Side-chain substitutions in a minibinder against a DUF6759 protein

The target is a DUF6759 domain-containing protein from Weeksellaceae, possibly just one domain of it. Its site combines a leucine-rich helical stretch with neighboring strands and loops. The binder has 77 residues and three helices.

Target sequence: MNKLWSITALVITMTSCAVQEDKTPIAERAEAYEFGQLMIQDSINKLDTAAESLDLLLNGSPLDNHVSLLINNNSKCNIIVRFAGDTTYNVPVRRKFRNFVVLEKGNYTVTSNLCSTRYAVRKTLMDSSTLTLSESE

Starting binder: NIAKKIIIASSADKFSKFVEKFRAGKAKPLSAERLQQIKLVFMTALENVDDDDEADDEALMELAEAVFKAFVAAVTQ

Binder helix 2 runs across the target's Leu54, Leu57, Leu70, Arg98 and Phe100. Helix 1 meets target Leu54 and Leu58, while helix 3 covers the stretch from target Leu47 to Leu58. All structures and outcomes here are model predictions, with no experimental testing behind them. Substitutions always refer to the binder, and each trial is compared with the current lead, initially the starting design.

The first trial, I6K, is predicted to improve binding and becomes the current lead. Neither isoleucine nor lysine at this helix 1 position makes steady contact with the target. Elsewhere, binder Asn48 and Val49 settle against target Ser43 and Leu47, while some packing on target Leu57 and Leu58 disappears. Any benefit is presumably indirect.

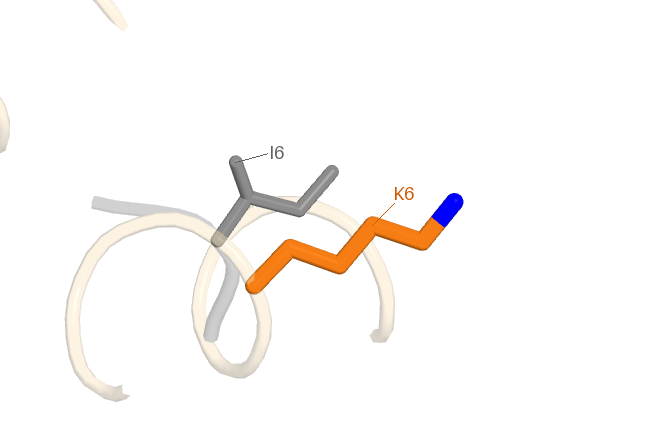
I6K, with no target residue near enough to draw; close-ups show old side chains in gray, new ones in orange and target residues in blue. Dashes in these pictures mark polar contacts in a single prediction; the text counts only contacts that most of the models share.

N48Q+V49M, in helix 2, leaves predicted binding about the same and is not kept. Binder Asn48 rests against target Ser43 and Lys46, whereas the longer glutamine hydrogen-bonds to Asp42 and Lys46. Methionine, however, only grazes the target's Leu47, which valine packs against. A polar gain may be offsetting a hydrophobic loss.

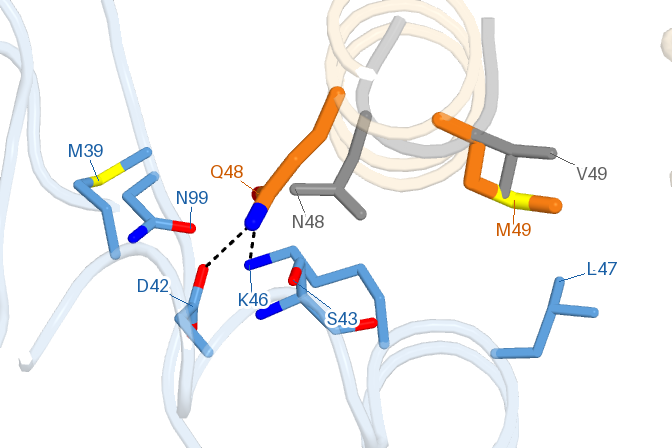
N48Q+V49M near target Asp42, Ser43, Lys46 and Leu47.

K21R is predicted to impair binding. Both residues are positive, and neither engages the target steadily from this spot in helix 1. Binder Arg23 loses its hydrogen bond to the backbone of target Leu58, but nearby packing is both gained and lost, so the contacts offer no clear explanation.

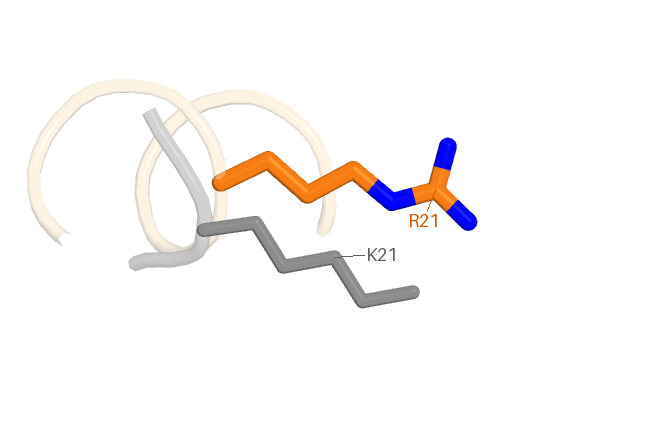
K21R, with no target residue close enough to show.

R23Y+V41F is predicted to diminish binding sharply. In helix 1, tyrosine trades arginine's bond to the target's Leu58 backbone for packing on Leu58 and a bond to Asn59. In helix 2, phenylalanine keeps valine's contacts with target Ala50, Leu54 and Phe100 and adds Ser53 and Leu57. Meanwhile, binder Arg34 and Gln37 lose their hydrogen bonds to target Ser128 and Thr130. The added bulk may unseat that end of helix 2, though neither substitution can be blamed alone.

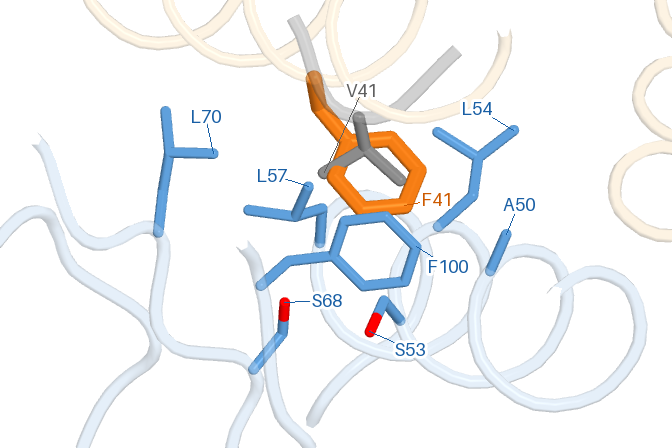
V41F among target Ala50, Ser53, Leu54, Leu57 and Phe100.

With T44S, predicted binding is essentially unchanged, and the current lead stays. Threonine, in the middle of helix 2, hydrogen-bonds to target Arg98 and lies against Phe100. Serine lacks its methyl group but still touches both, bonding to the Arg98 backbone. In this background the hydroxyl seems sufficient.

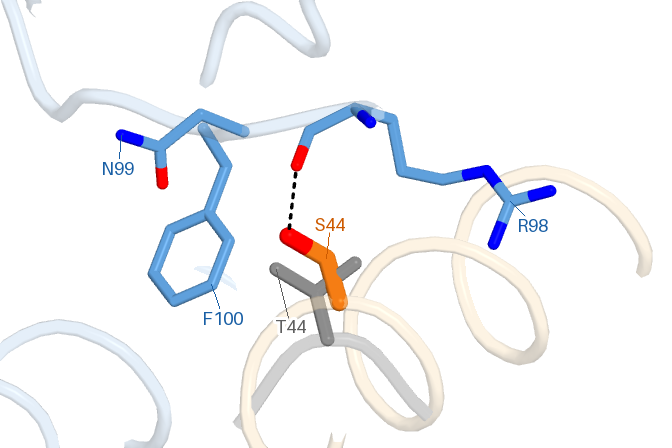
T44S beside target Arg98, Asn99 and Phe100.

V41Y also makes little difference to predicted binding and is set aside. Tyrosine gives up valine's contacts with target Ala50 and Leu54, keeps Phe100, and reaches Ser53, Leu57, Ser68 and Leu70, hydrogen-bonding to Ser68 and the Leu70 backbone. Binder Arg34 loses its links to target Asp127 and Ser128. A large ring evidently can fit here, perhaps because its new bonds repay what it disturbs.

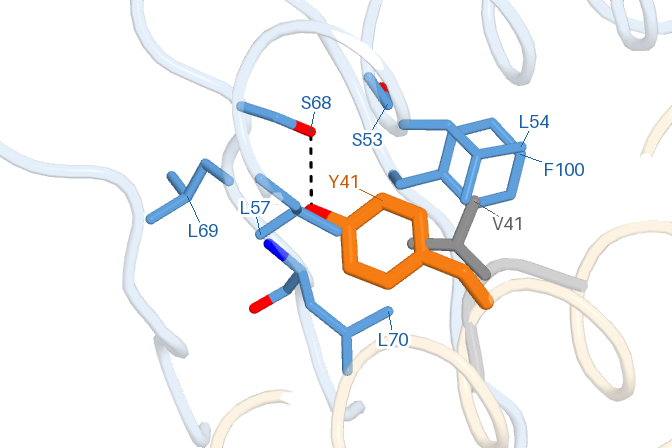
V41Y with target Ser53, Leu57, Ser68, Leu70 and Phe100.

The helix 2 pair Q37L+L40V is predicted to impair binding. Leucine at 37 keeps glutamine's packing on target Leu57 and adds Leu70, but its side chain cannot hydrogen-bond to Thr130. Valine at 40 still meets target Leu70 and Arg98, with a shorter side chain. The lost polar anchor is a plausible cause, although the pair does not isolate it.

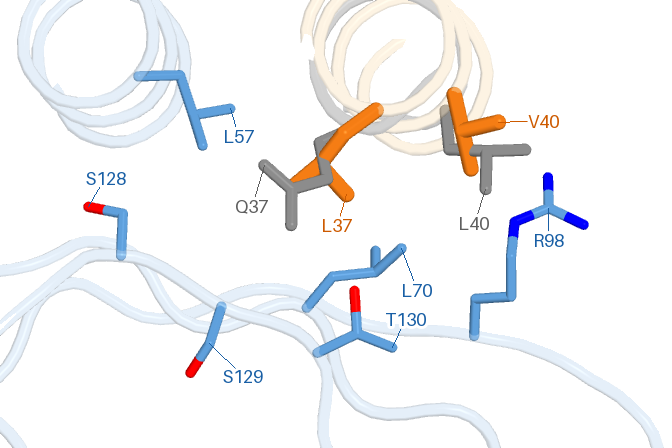
Q37L+L40V near target Leu57, Leu70, Arg98 and Thr130.

R23K+N48R is predicted to boost binding, and both substitutions join the current lead. Lysine at 23 preserves the bond to the target's Leu58 backbone, packs against that leucine and also bonds to Asn59. Where Asn48 simply rests on the surface, arginine forms a salt bridge with target Asp42 and a hydrogen bond with Ser43, despite lying near the positive Lys46. Binder Val19 and Val75 gain contacts too. Long, positive side chains appear to suit both edges of the site, but their shares of the credit are unknown.

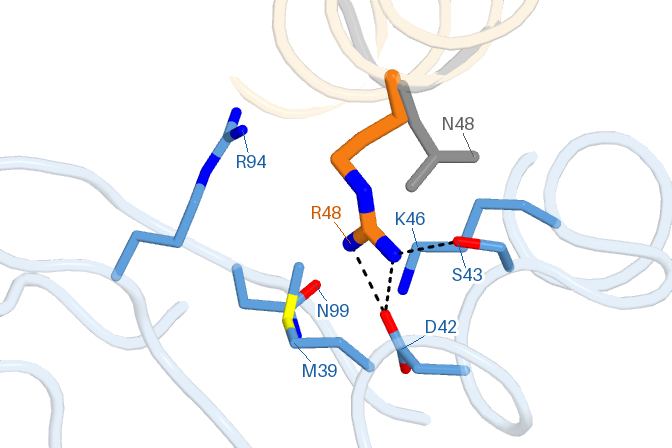
N48R near target Asp42, Ser43, Lys46 and Arg94.

For T44S+V75I, the prediction is greatly diminished binding. Serine again keeps its contacts with target Arg98 and Phe100. In helix 3, Val75 packs against target Leu54, Asp55 and Leu58 and bonds through its backbone to Asn59, whereas isoleucine only brushes Asn59. Binder Lys23 also loses its hydrogen bonds in that corner. Isoleucine may fit poorly, but serine could contribute in this new background.

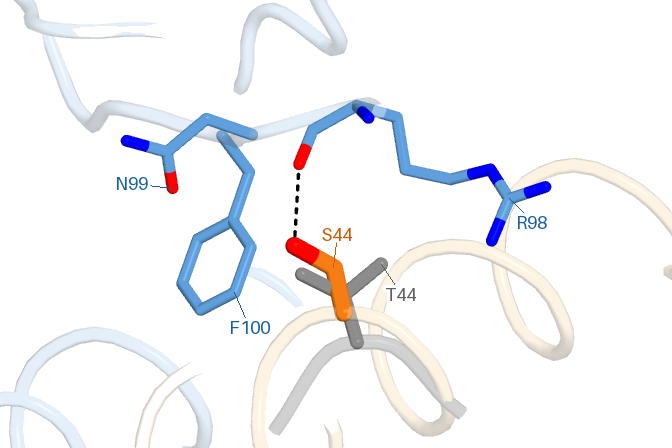
T44S next to target Arg98, Asn99 and Phe100.

I38K+V41L is predicted to impair binding severely. The binder shifts its pose, and its Val19 and Lys23 come away from target Leu58. Ile38 in helix 2 sits on target Leu54 and Leu57, while lysine lies along Leu57 and Leu58. Leucine at 41 retains valine's partners and adds target Ser53. Placing a charge among leucines is likely to be costly, though the larger residue at 41 may share responsibility.

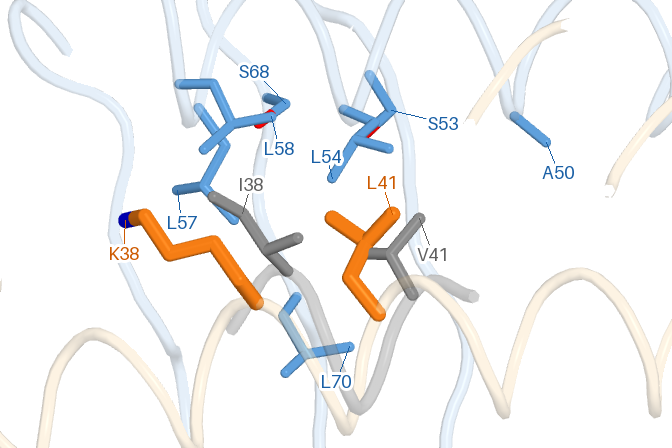
I38K+V41L against target Ser53, Leu54, Leu57 and Leu58.

On its own, L40D is predicted to diminish binding markedly. Leucine packs on target Leu70 and Arg98. Aspartate still touches Leu70 and bonds to Arg98 through its own backbone, but it forms no salt bridge and loses the packing on that arginine. Binder Val19 and Lys23 also loosen around target Leu58. Arginine's long stem offers a nonpolar surface, which probably matters more here than its charge.

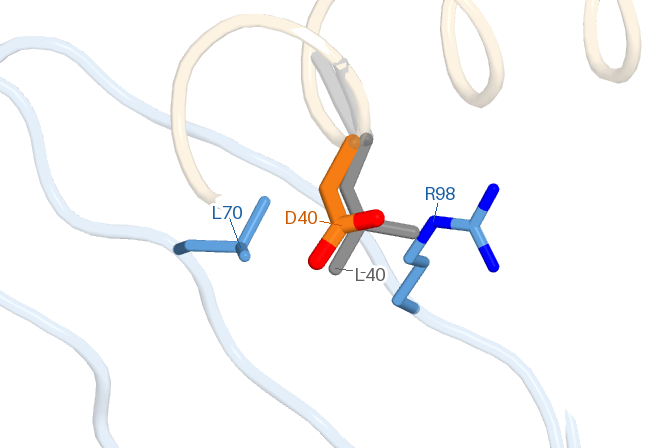
L40D beside target Leu70 and Arg98.

A large drop in predicted binding also follows Q37E+L40E. Glutamate at 37 keeps glutamine's contacts with target Leu57 and Thr130, adding Ser129 and a bond to the Thr130 backbone. Glutamate at 40 touches target Leu70 but leaves Arg98, so a longer acid finds no salt bridge either. Binder Arg34 loses its pairing with target Asp127. The cost of partly burying these charges may outweigh the extra hydrogen bonding.

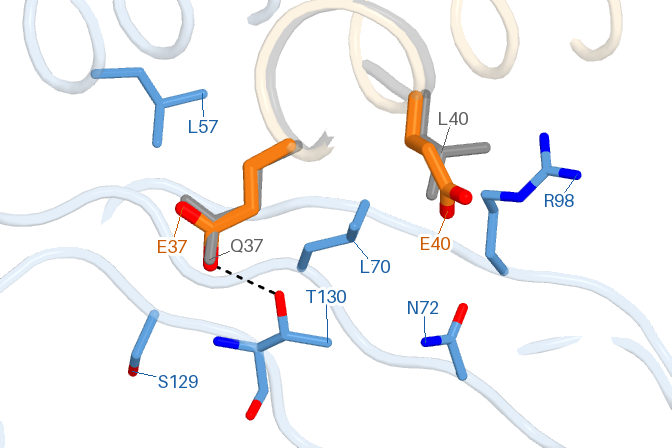
Q37E+L40E with target Leu57, Leu70, Arg98, Ser129 and Thr130.

V75F is predicted to impair binding. Of valine's contacts with target Leu54, Asp55, Leu58 and Asn59, phenylalanine retains only Leu58, and binder Leu30 slips off that same leucine. Together with the isoleucine variant, this suggests limited room at the end of helix 3.

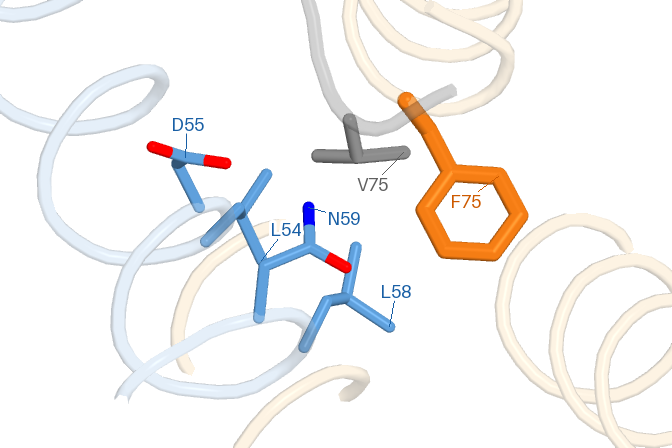
V75F near target Leu54, Asp55, Leu58 and Asn59.

F42Y is predicted to improve binding and is carried into the current lead. Both rings, on helix 2, make only glancing contact with target Leu54, and no other contact changes. The added hydroxyl might help the binder's own structure, but the interface does not explain the gain.

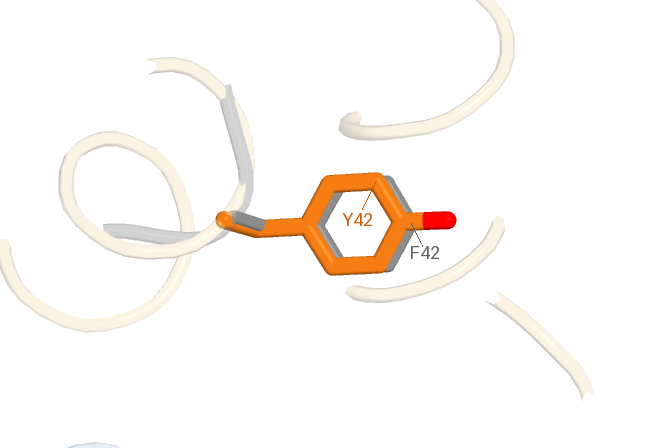
F42Y, with no target residue near enough to appear.

Tried alone on this current lead, T44S is predicted to diminish binding substantially. Serine keeps a hydrogen bond to target Arg98 and packing on Phe100, but loses threonine's packing on Arg98. Binder Glu47 leaves target Phe97, and binder Arg48 exchanges its bond to target Ser43 for one to the Met39 backbone. Since the same substitution is neutral earlier, the methyl group's value seems to depend on context, possibly on how Arg48 is seated.

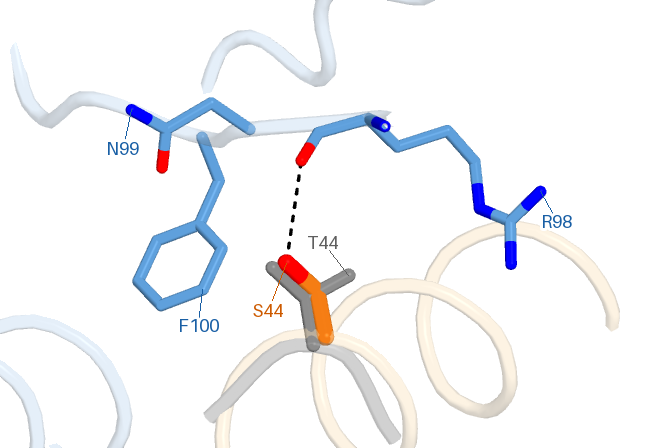
T44S alongside target Arg98, Asn99 and Phe100.

L40D, now alongside Tyr42, is again predicted to impair binding heavily. As before, aspartate touches target Leu70 but replaces leucine's packing on Arg98 with a backbone hydrogen bond. Binder Val19 and Lys23 lose hold of target Leu58, suggesting that the disturbance spreads across the interface.

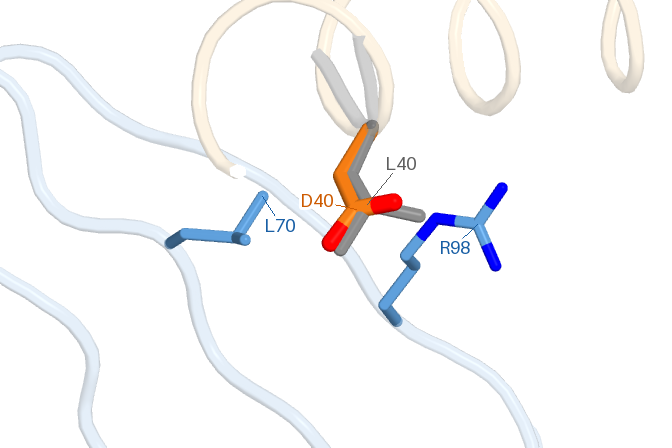
L40D with target Leu70 and Arg98.

Q37E+L40D is predicted to diminish binding steeply. Glutamate adds contacts with target Ser129 and the Thr130 backbone. This time aspartate keeps both of leucine's packing partners, target Leu70 and Arg98, yet helix 1 still loosens from target Leu58. Touching the same residues is apparently not enough when the side chain is charged.

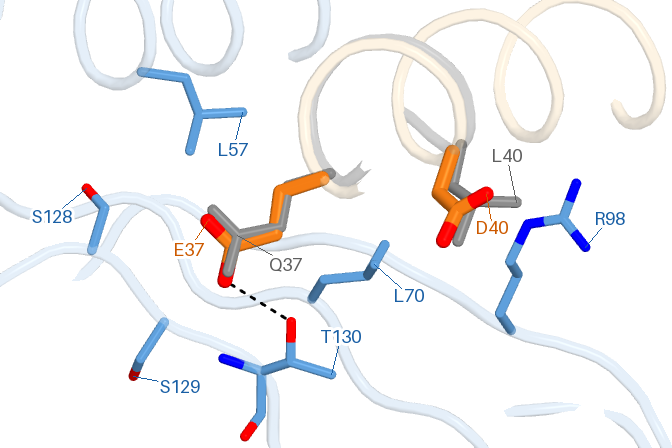
Q37E+L40D near target Leu57, Leu70, Arg98, Ser129 and Thr130.

S11A+T44S is predicted to impair binding. Position 11 in helix 1 has no lasting target contact as either residue. Serine at 44 keeps threonine's partners, target Arg98 and Phe100, but binder Arg48 again loses its bond to target Ser43. The decline is milder than with T44S alone, for no reason evident in Ala11's contacts.

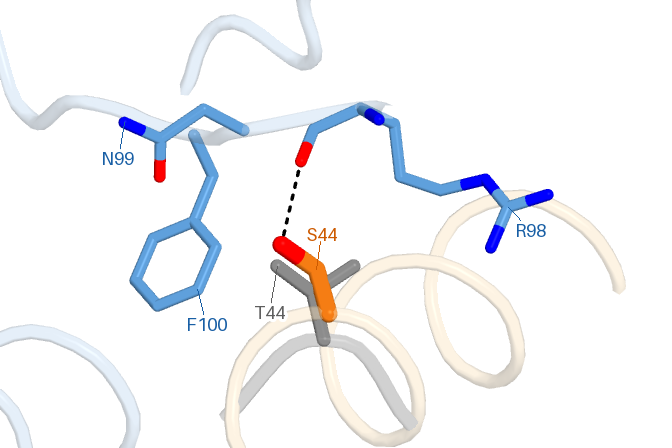
T44S against target Arg98, Asn99 and Phe100.

With Q37E+T44S, binding is predicted to diminish strongly. Glutamate preserves the contacts with target Leu57 and Thr130 and adds Ser129, while serine stays on target Arg98 and Phe100. Binder Arg48 once more lets go of target Ser43, and binder Val19 leaves target Leu58. T44S alone does similar damage, so glutamate's own effect remains unresolved.

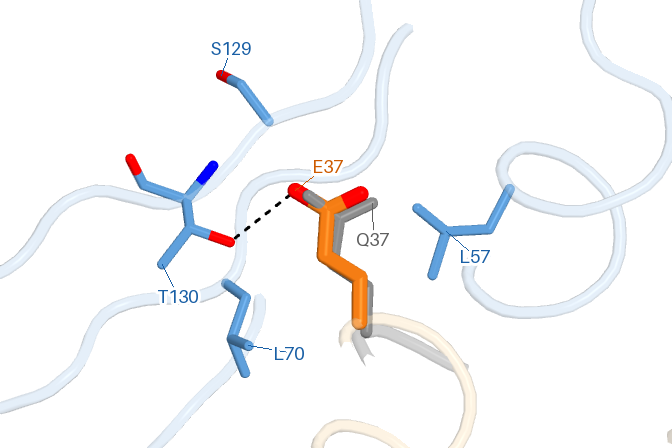
Q37E among target Leu57, Leu70, Ser129 and Thr130.

The best design overall is I6K+R23K+F42Y+N48R. It has a confidently modelled interface and is predicted to bind far better than the starting design.

Final binder: NIAKKKIIASSADKFSKFVEKFKAGKAKPLSAERLQQIKLVYMTALERVDDDDEADDEALMELAEAVFKAFVAAVTQ

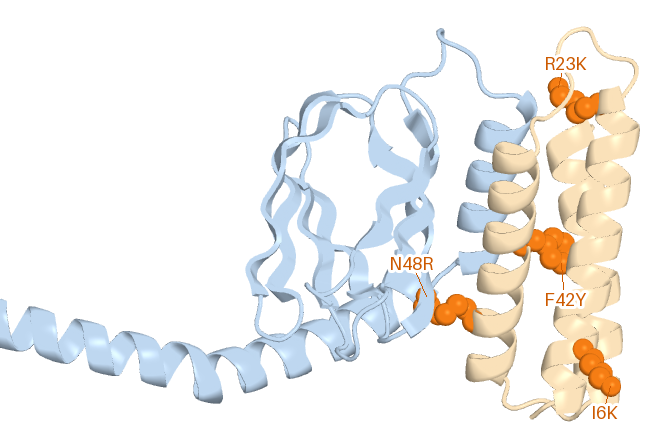
The final complex, with the target in pale blue, the binder in pale orange and side chains that differ from the start as orange spheres.

For this target, the predictions favor a hydrophobic center with well-placed polar edges. Binder Ile38, Leu40 and Val41 cover target Leu54, Leu57, Leu58, Leu70, Phe100 and Arg98, supported by binder Phe15, Val19, Phe22 and Phe71 on the leucine patch. Binder position 40 prefers nonpolar leucine, and 75 a compact valine. Position 41 tolerates tyrosine without gain, and threonine is the safer choice at 44.

Around that center, the favored design uses Lys23 to bond to target Leu58 and Asn59, Arg34 to the backbone of target Leu57 and Ser128, and Gln37 to target Thr130. Binder Glu47, Arg48 and Asp51 form salt bridges with target Arg98, Asp42 and Arg94, respectively. Lys6 and Tyr42 in the binder are also favored, for reasons the contacts leave open.

The predictions argue against acids at binder position 40, extra bulk at 75, and serine at 44 in the later designs. Lysine at 38 and leucine or glutamate at 37 also look unpromising, though they appear only in combinations.